# Substitutions in a minibinder against a GntR family regulator

The target is a GntR family transcriptional regulator from Sphingobacteriaceae, or possibly one domain of it. The binding site spans a helical surface and an adjacent pair of strands joined by a short loop. The binder is a 66-residue helical minibinder.

Target sequence: MEFRDNKAIYLQIAEYVCEHILLEKWQADQKIPSVREMAVTLEVNPNTVMRTYELLQNKNIINNKRGIGFFVAEEAVANVKSYRKAQFMEDELPIVFRNIYLLNIDFEELQTRYNTFVKENF

Starting binder sequence: RRLTQEEFDAHWDQFEAYYFYRVRQGEVKLDDDNDEIVRAFKEFMAEFHPEYDAEDLEAYAREFLQ

Structure prediction before any mutation:
């Protein structure tokens, strides 16, 4: 996994986990990799993964069974969507809106581009 | 008893699940101080697998956490 320089690594790992859940690669009640396994796989410090899993547990995206491991939460998809939407609306969308305003980009053009993007990538 | 890498991996995974459960219950705070994490791991092992040498436990845990 390649990490971006403009965002904390533990948040990028959180995005990785959330995307697997949204794409149904990991489903509700499915066991997910341990902190140790994830740290080895992603080649990151275990403390970074611990921070990620604490965040995801606090958002009820994952949970743990004492002494057994970590699992995708029952309502993970809904909670991932809420978490990702809040982050997008707060952190990313204002930057996009600034450019839309400054460049006089028409919303009908954006709709067309979005529809094309979806068709080409999903 | 001497600890193997496979035994460490399995016991550490159990420790992680135990530790995060206690954090979620408010019994302990998730600490990113490796000294505290190592101490917590050794306490877990002393309770559930007292047969292992504490020196081996500490060596494996510190190598993993660095």
């Amino acid at each position: 996994m390649e990490f971006r320089d403009n965002k904390a690594i533990y948040l990028q790992i959180a995005e990785y986990v959330c995307e697997h859940i949204l794409l149904e690669k990991w489903q509700a009640d499915q066991k997910i990799p341990s902190v140790r396994e994830m740290a080895v796989t992603l080649e990151v410090n275990p403390n970074t993964v611990m921070r990620t899993y604490e965040l995801l547990q606090n958002k009820n995206i994952i949970n743990n069974k004492r002494g057994i491991g970590f699992f995708v939460a029952e309502e993970a998809v809904a909670n991932v969507k809420s978490y990702r939407k809040a982050q997008f609306m707060e952190d990313e969308l204002p930057i996009v809106f600034r450019n839309i305003y400054l460049l006089n980009i028409d919303f009908e053009e954006l709709q067309t581009r979005y529809n094309t993007f979806v068709k080409e990538n999903f | 008893r001497r600890l193997t890498q496979e035994e460490f991996d399995a016991h550490w995974d159990q420790f992680e699940a135990y530790y995060f459960y206690r954090v979620r219950q408010g019994e302990v705070k998730l600490d990113d101080d490796n000294d505290e994490i190592v101490r917590a791991f050794k306490e877990f092992m002393a309770e559930f697998h007292p047969e292992y040498d504490a020196e081996d436990l500490e060596a494996y845990a510190r190598e993993f956490l660095q």

All structures and effects on binding described here are computed predictions, and none comes from a laboratory measurement. Each candidate carries one substitution in the best design so far and is compared with that design.

## Glu16Val

If Glu16Val is made, binding to the target is predicted to be far poorer. In binder helix 1, Glu16 hydrogen-bonds to the backbone of target Val35 and Arg36 and rests against Val35. Valine's side chain cannot form these bonds, which may explain why the candidate has no reliably modelled complex. Glu16 stays.

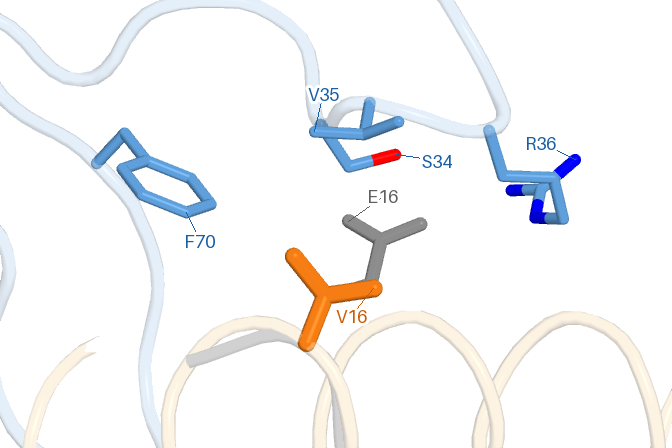
Glu16Val is overlaid on the earlier pose near target Val35 and Arg36, with the old side chain gray, the new one orange and target residues blue. Only one of the repeated predictions is pictured each time, with dashes for its possible hydrogen bonds; a bond that most other predictions lack is treated as absent in the text.

## Arg24His

Arg24His likely leaves predicted complex formation about the same. Arg24, in helix 1, lies against target Gln57. Histidine keeps that contact and adds a hydrogen bond to it, while the backbone of binder Tyr21 bonds to target Asn64. These additions bring no evident benefit, and Arg24 is retained.

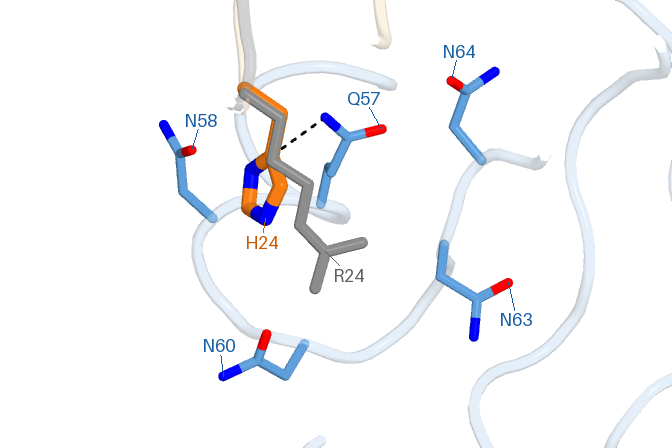
Arg24His is shown with target Gln57, Asn63 and Asn64.

## Ala17Thr

The predicted effect of Ala17Thr is that binding gets much stronger. Ala17, in helix 1, touches target Gly67, Ile68 and Gly69, and its backbone bonds to Asn64. Threonine instead contacts target Arg66 and Gly69 and hydrogen-bonds to the Gly67 backbone. Binder Tyr18, Val23 and Leu30 gain contacts with target Gly67, Glu54 and Met50, respectively. A small hydroxyl-bearing side chain plausibly suits the exposed backbone of this glycine-rich turn. Thr17 is carried forward.

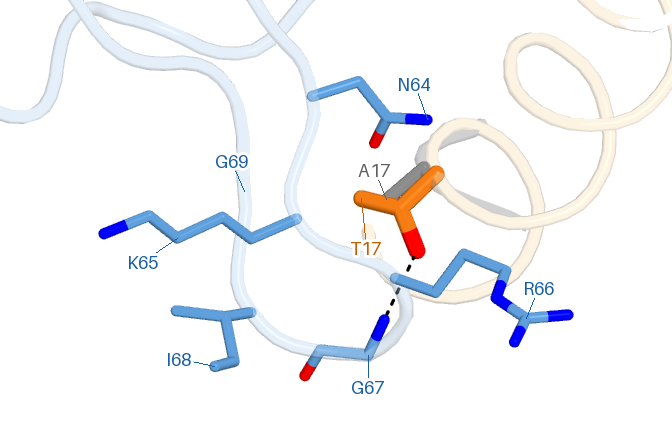
Ala17Thr is shown with target Asn64 through Gly69.

## Phe64Ile

With Phe64Ile, binding is expected to be poorer. Phe64, in binder helix 3, lies against target Arg36 and Pro46, whereas isoleucine reaches only Arg36. The backbone bond from binder Phe20 to target Gln57 also disappears. The shorter, branched side chain probably cannot span the patch that the ring covers, and Phe64 is kept.

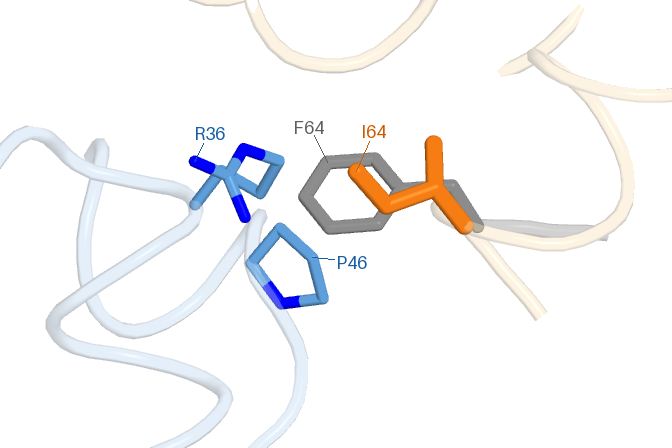
Phe64Ile is shown with target Arg36 and Pro46.

## Phe64Tyr

Phe64Tyr is predicted to strongly disfavor complex formation. Tyrosine preserves both contacts of the ring and adds a hydrogen bond to the backbone of target Arg36, so the contacts do not explain the result. One possibility is that burying the hydroxyl costs more than its bond returns. Phe64 stays.

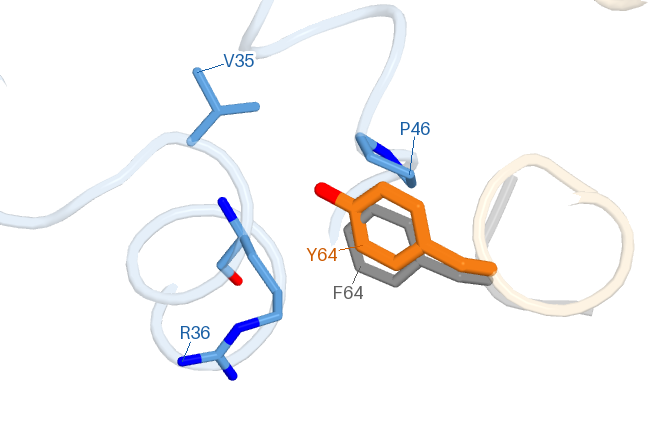
Phe64Tyr is shown with target Val35, Arg36 and Pro46.

## Phe64Arg

The expected effect of Phe64Arg is that binding gets much weaker. No dependable binding arrangement emerges. A flexible, positively charged side chain replaces the ring beside target Arg36, so charge repulsion and lost packing on Pro46 are plausible causes. The substitution is dropped.

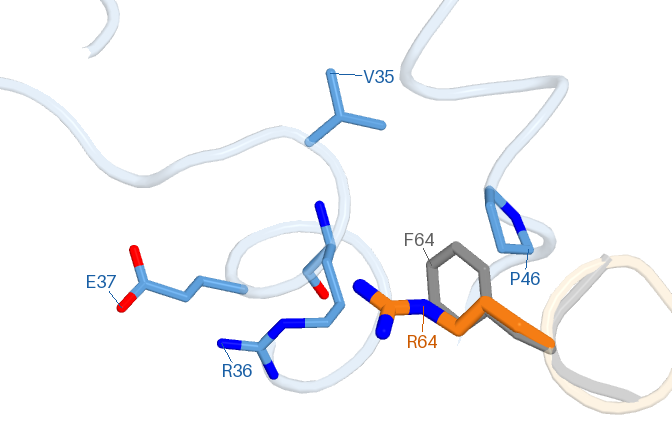
Phe64Arg is overlaid on the earlier pose near target Arg36, Glu37 and Pro46.

## Leu65Gln

If Leu65Gln is made, modelled binding is far poorer. Leu65, in helix 3, hydrogen-bonds through its backbone to target Asn45. Glutamine only grazes target Asn45, Pro46 and Asn47, and binder Phe20 loses its bond to target Gln57. Since both lost bonds involve binder backbone, leucine may act by holding the binder in position. Leu65 is retained.

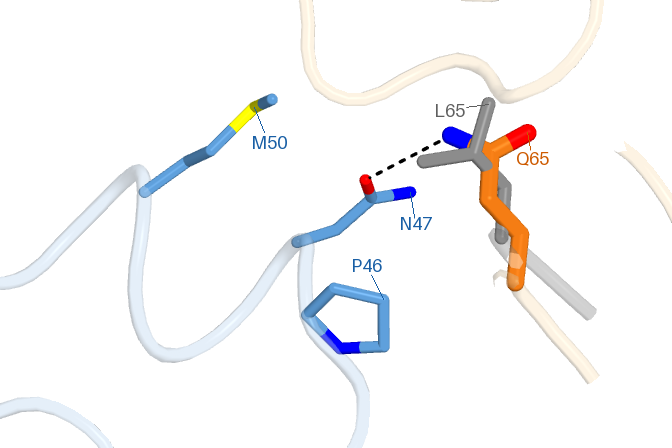
Leu65Gln is shown with target Pro46, Asn47 and Met50.

## Asp32Leu

Asp32Leu is predicted to leave complex formation essentially unaffected. Asp32, in a binder loop, scarcely reaches target Asn47. Leucine forms a backbone hydrogen bond to it and packs against target Asn47, Met50 and Arg51. At target Gly67, binder Gln14 gains packing and a hydrogen bond while binder Tyr18 loses contact. The added contacts give no clear advantage, so Asp32 stays.

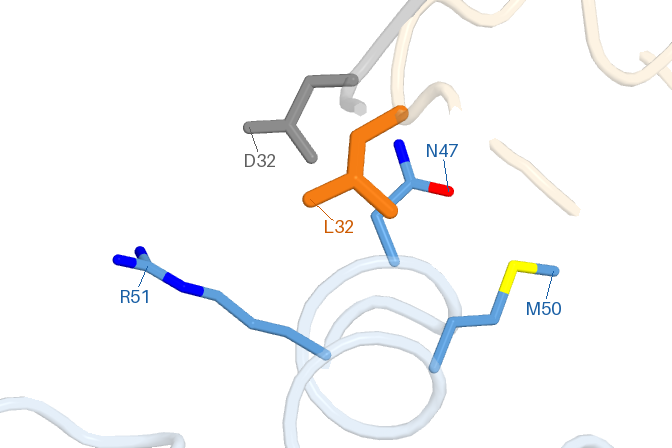
Asp32Leu is shown with target Asn47, Met50 and Arg51.

## Glu16Asp

The computed effect of Glu16Asp is much weaker binding. In the best design so far, Glu16 bonds to the backbone of target Val35 and Arg36 and touches Val35 and Phe70. With aspartate, the binder cannot be placed with confidence. The charge is unchanged but the side chain is one carbon shorter, which suggests that reach matters. Glu16 is kept.

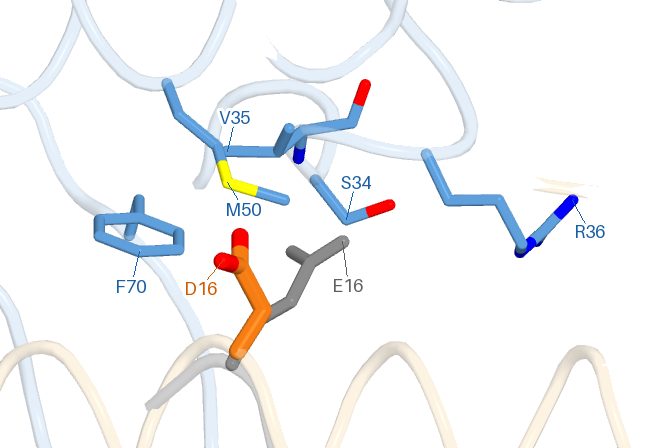
Glu16Asp is overlaid on the earlier pose near target Val35, Arg36 and Phe70.

## Phe20Trp

If Phe20Trp is made, binding is predicted to be far poorer. Phe20, in helix 1, sits among target Val35, Met50, Tyr53, Glu54 and Phe70, with its backbone bonded to Gln57. The tryptophan candidate yields no trustworthy complex, perhaps because the larger ring overfills this mostly hydrophobic pocket. Phe20 stays.

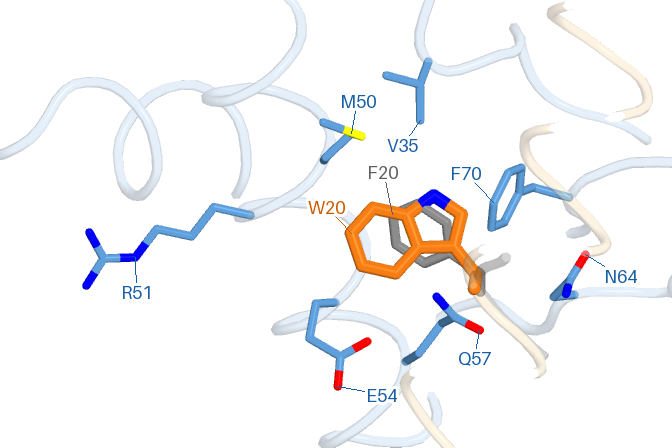
Phe20Trp is shown with target Val35, Met50, Glu54 and Phe70.

## Leu30Ile

Leu30Ile is expected to favor complex formation. Leu30, in a binder loop, contacts target Met50 and Glu54. Isoleucine keeps both contacts, adds target Arg51 and makes a backbone hydrogen bond to Glu54. Branching nearer the backbone may seat the loop more closely against the target helix. Ile30 is carried forward alongside Thr17.

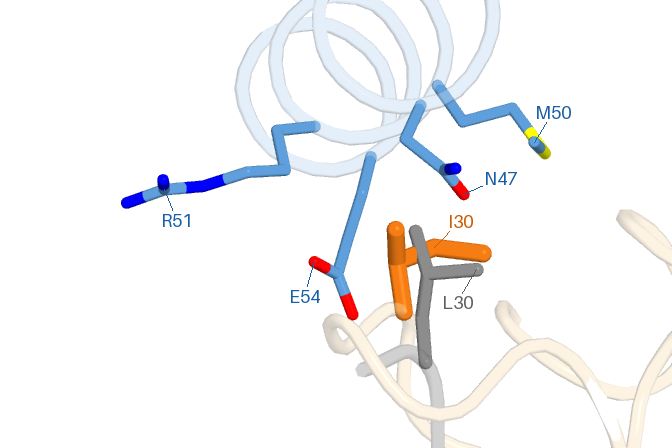
Leu30Ile is shown with target Met50, Arg51 and Glu54.

## Thr17Tyr

The predicted effect of Thr17Tyr is that binding gets much weaker. Tyrosine spreads over target Ser34 and Gly67 through Phe70, and its backbone bonds to Asn64, but threonine's bond to Gly67 and contact with Arg66 are gone. Binder Asp9, Trp12 and Phe20 gain contacts, while binder Glu16 and Ile37 lose target Phe70 and Met50, respectively. The bulky ring may shift the whole interface. Thr17 is retained.

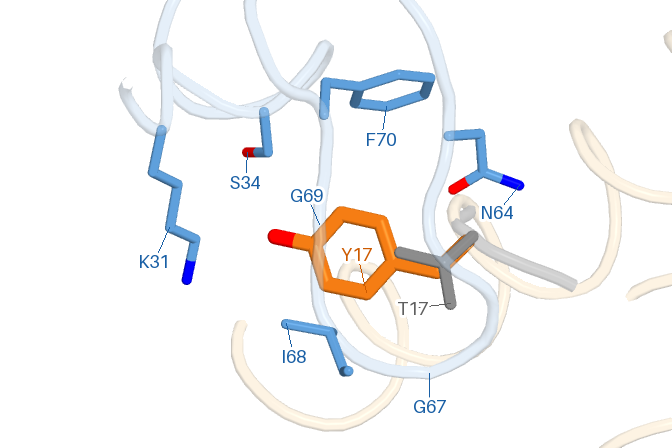
Thr17Tyr is shown with target Ser34, Asn64 and Gly67 through Phe70.

## Arg24Asp

With Arg24Asp, binding is expected to be comparable. Aspartate rests against target Gln57 as arginine does. Together with the histidine result, this suggests that charge matters little beside this neutral target residue. Arg24 stays.

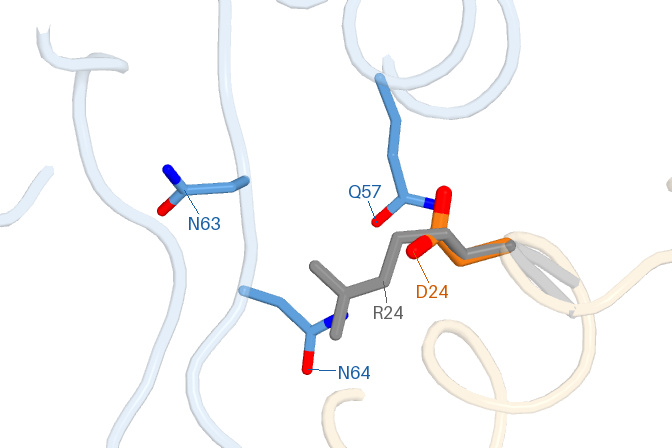
Arg24Asp is shown with target Gln57, Asn63 and Asn64.

## Tyr21Met

Tyr21Met leaves modelled complex formation largely unaffected. Tyr21, in helix 1, lies against target Arg66, and methionine keeps that contact while also reaching Asn64. Packing here apparently does not require an aromatic ring. Tyr21 is kept.

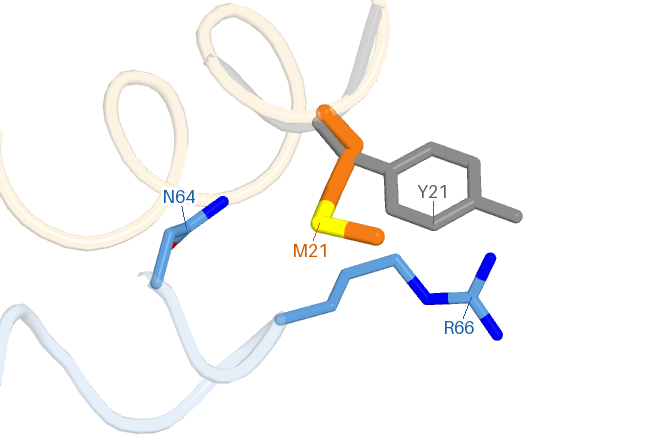
Tyr21Met is shown with target Asn64 and Arg66.

## Gln66Gly

The expected effect of Gln66Gly is that binding gets neither stronger nor weaker. The binder's C-terminal Gln66 makes a backbone hydrogen bond to target Asn45, which glycine only brushes. A bond at a potentially mobile chain end may contribute little. Gln66 stays.

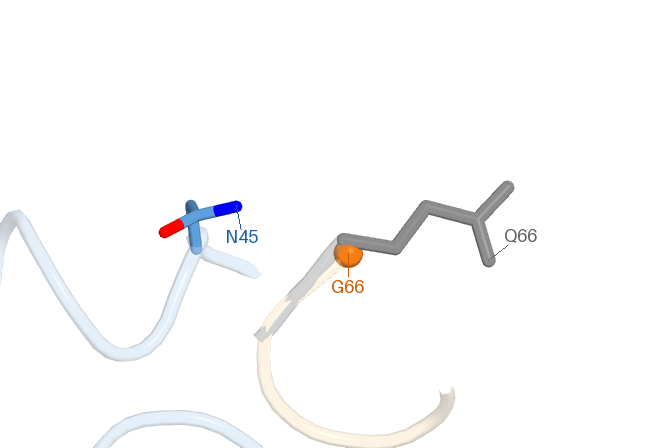
Gln66Gly is shown with target Asn45.

## Asp9Ser

If Asp9Ser is made, predicted binding is comparable. Asp9, in helix 1, forms a salt bridge with target Arg36. Serine stays in contact but loses the charge pairing, possibly at little cost because binder Asp13 pairs with the same arginine. Asp9 is retained.

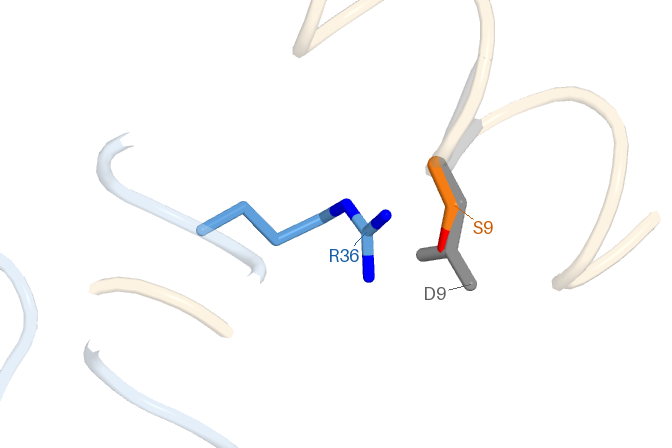
Asp9Ser is shown with target Arg36.

## The design with Ala17Thr and Leu30Ile

The best design overall carries Ala17Thr and Leu30Ile. It has a confidently modelled interface and is predicted to bind far better than the starting design.

Final binder sequence: RRLTQEEFDAHWDQFETYYFYRVRQGEVKIDDDNDEIVRAFKEFMAEFHPEYDAEDLEAYAREFLQ

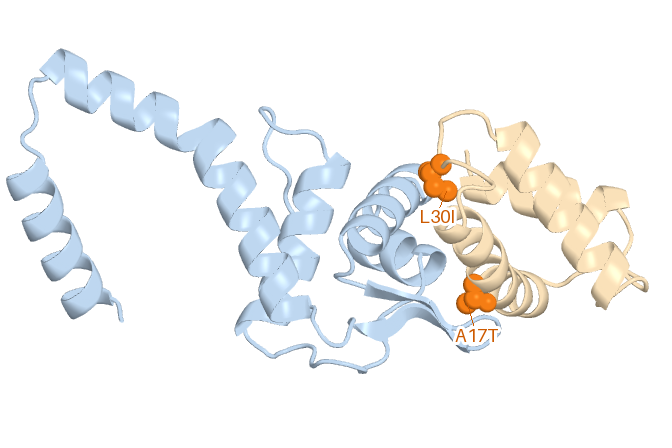
The final complex is shown with the target pale blue, the binder pale orange, and the Thr17 and Ile30 side chains as orange spheres.

## What the target wants from a binder

The predictions favor an interface built around three positions in binder helix 1. Glutamate at 16 reaches the backbone of target Val35 and Arg36, threonine at 17 bonds to the target's Gly67 turn, and phenylalanine at 20 fits the mostly hydrophobic pocket. Outside this helix, they favor isoleucine at 30 against target Met50, Arg51 and Glu54, phenylalanine at 64 across target Arg36 and Pro46, and leucine at 65 beside target Asn45.

Binder positions 9, 21, 24, 32 and 66 tolerate the substitutions tried, and extra contacts alone do not ensure better predicted binding. The predictions argue against shorter side chains at 16, bulky ones at 17, a larger ring at 20, a smaller or more polar residue at 64, and a polar replacement such as glutamine at 65.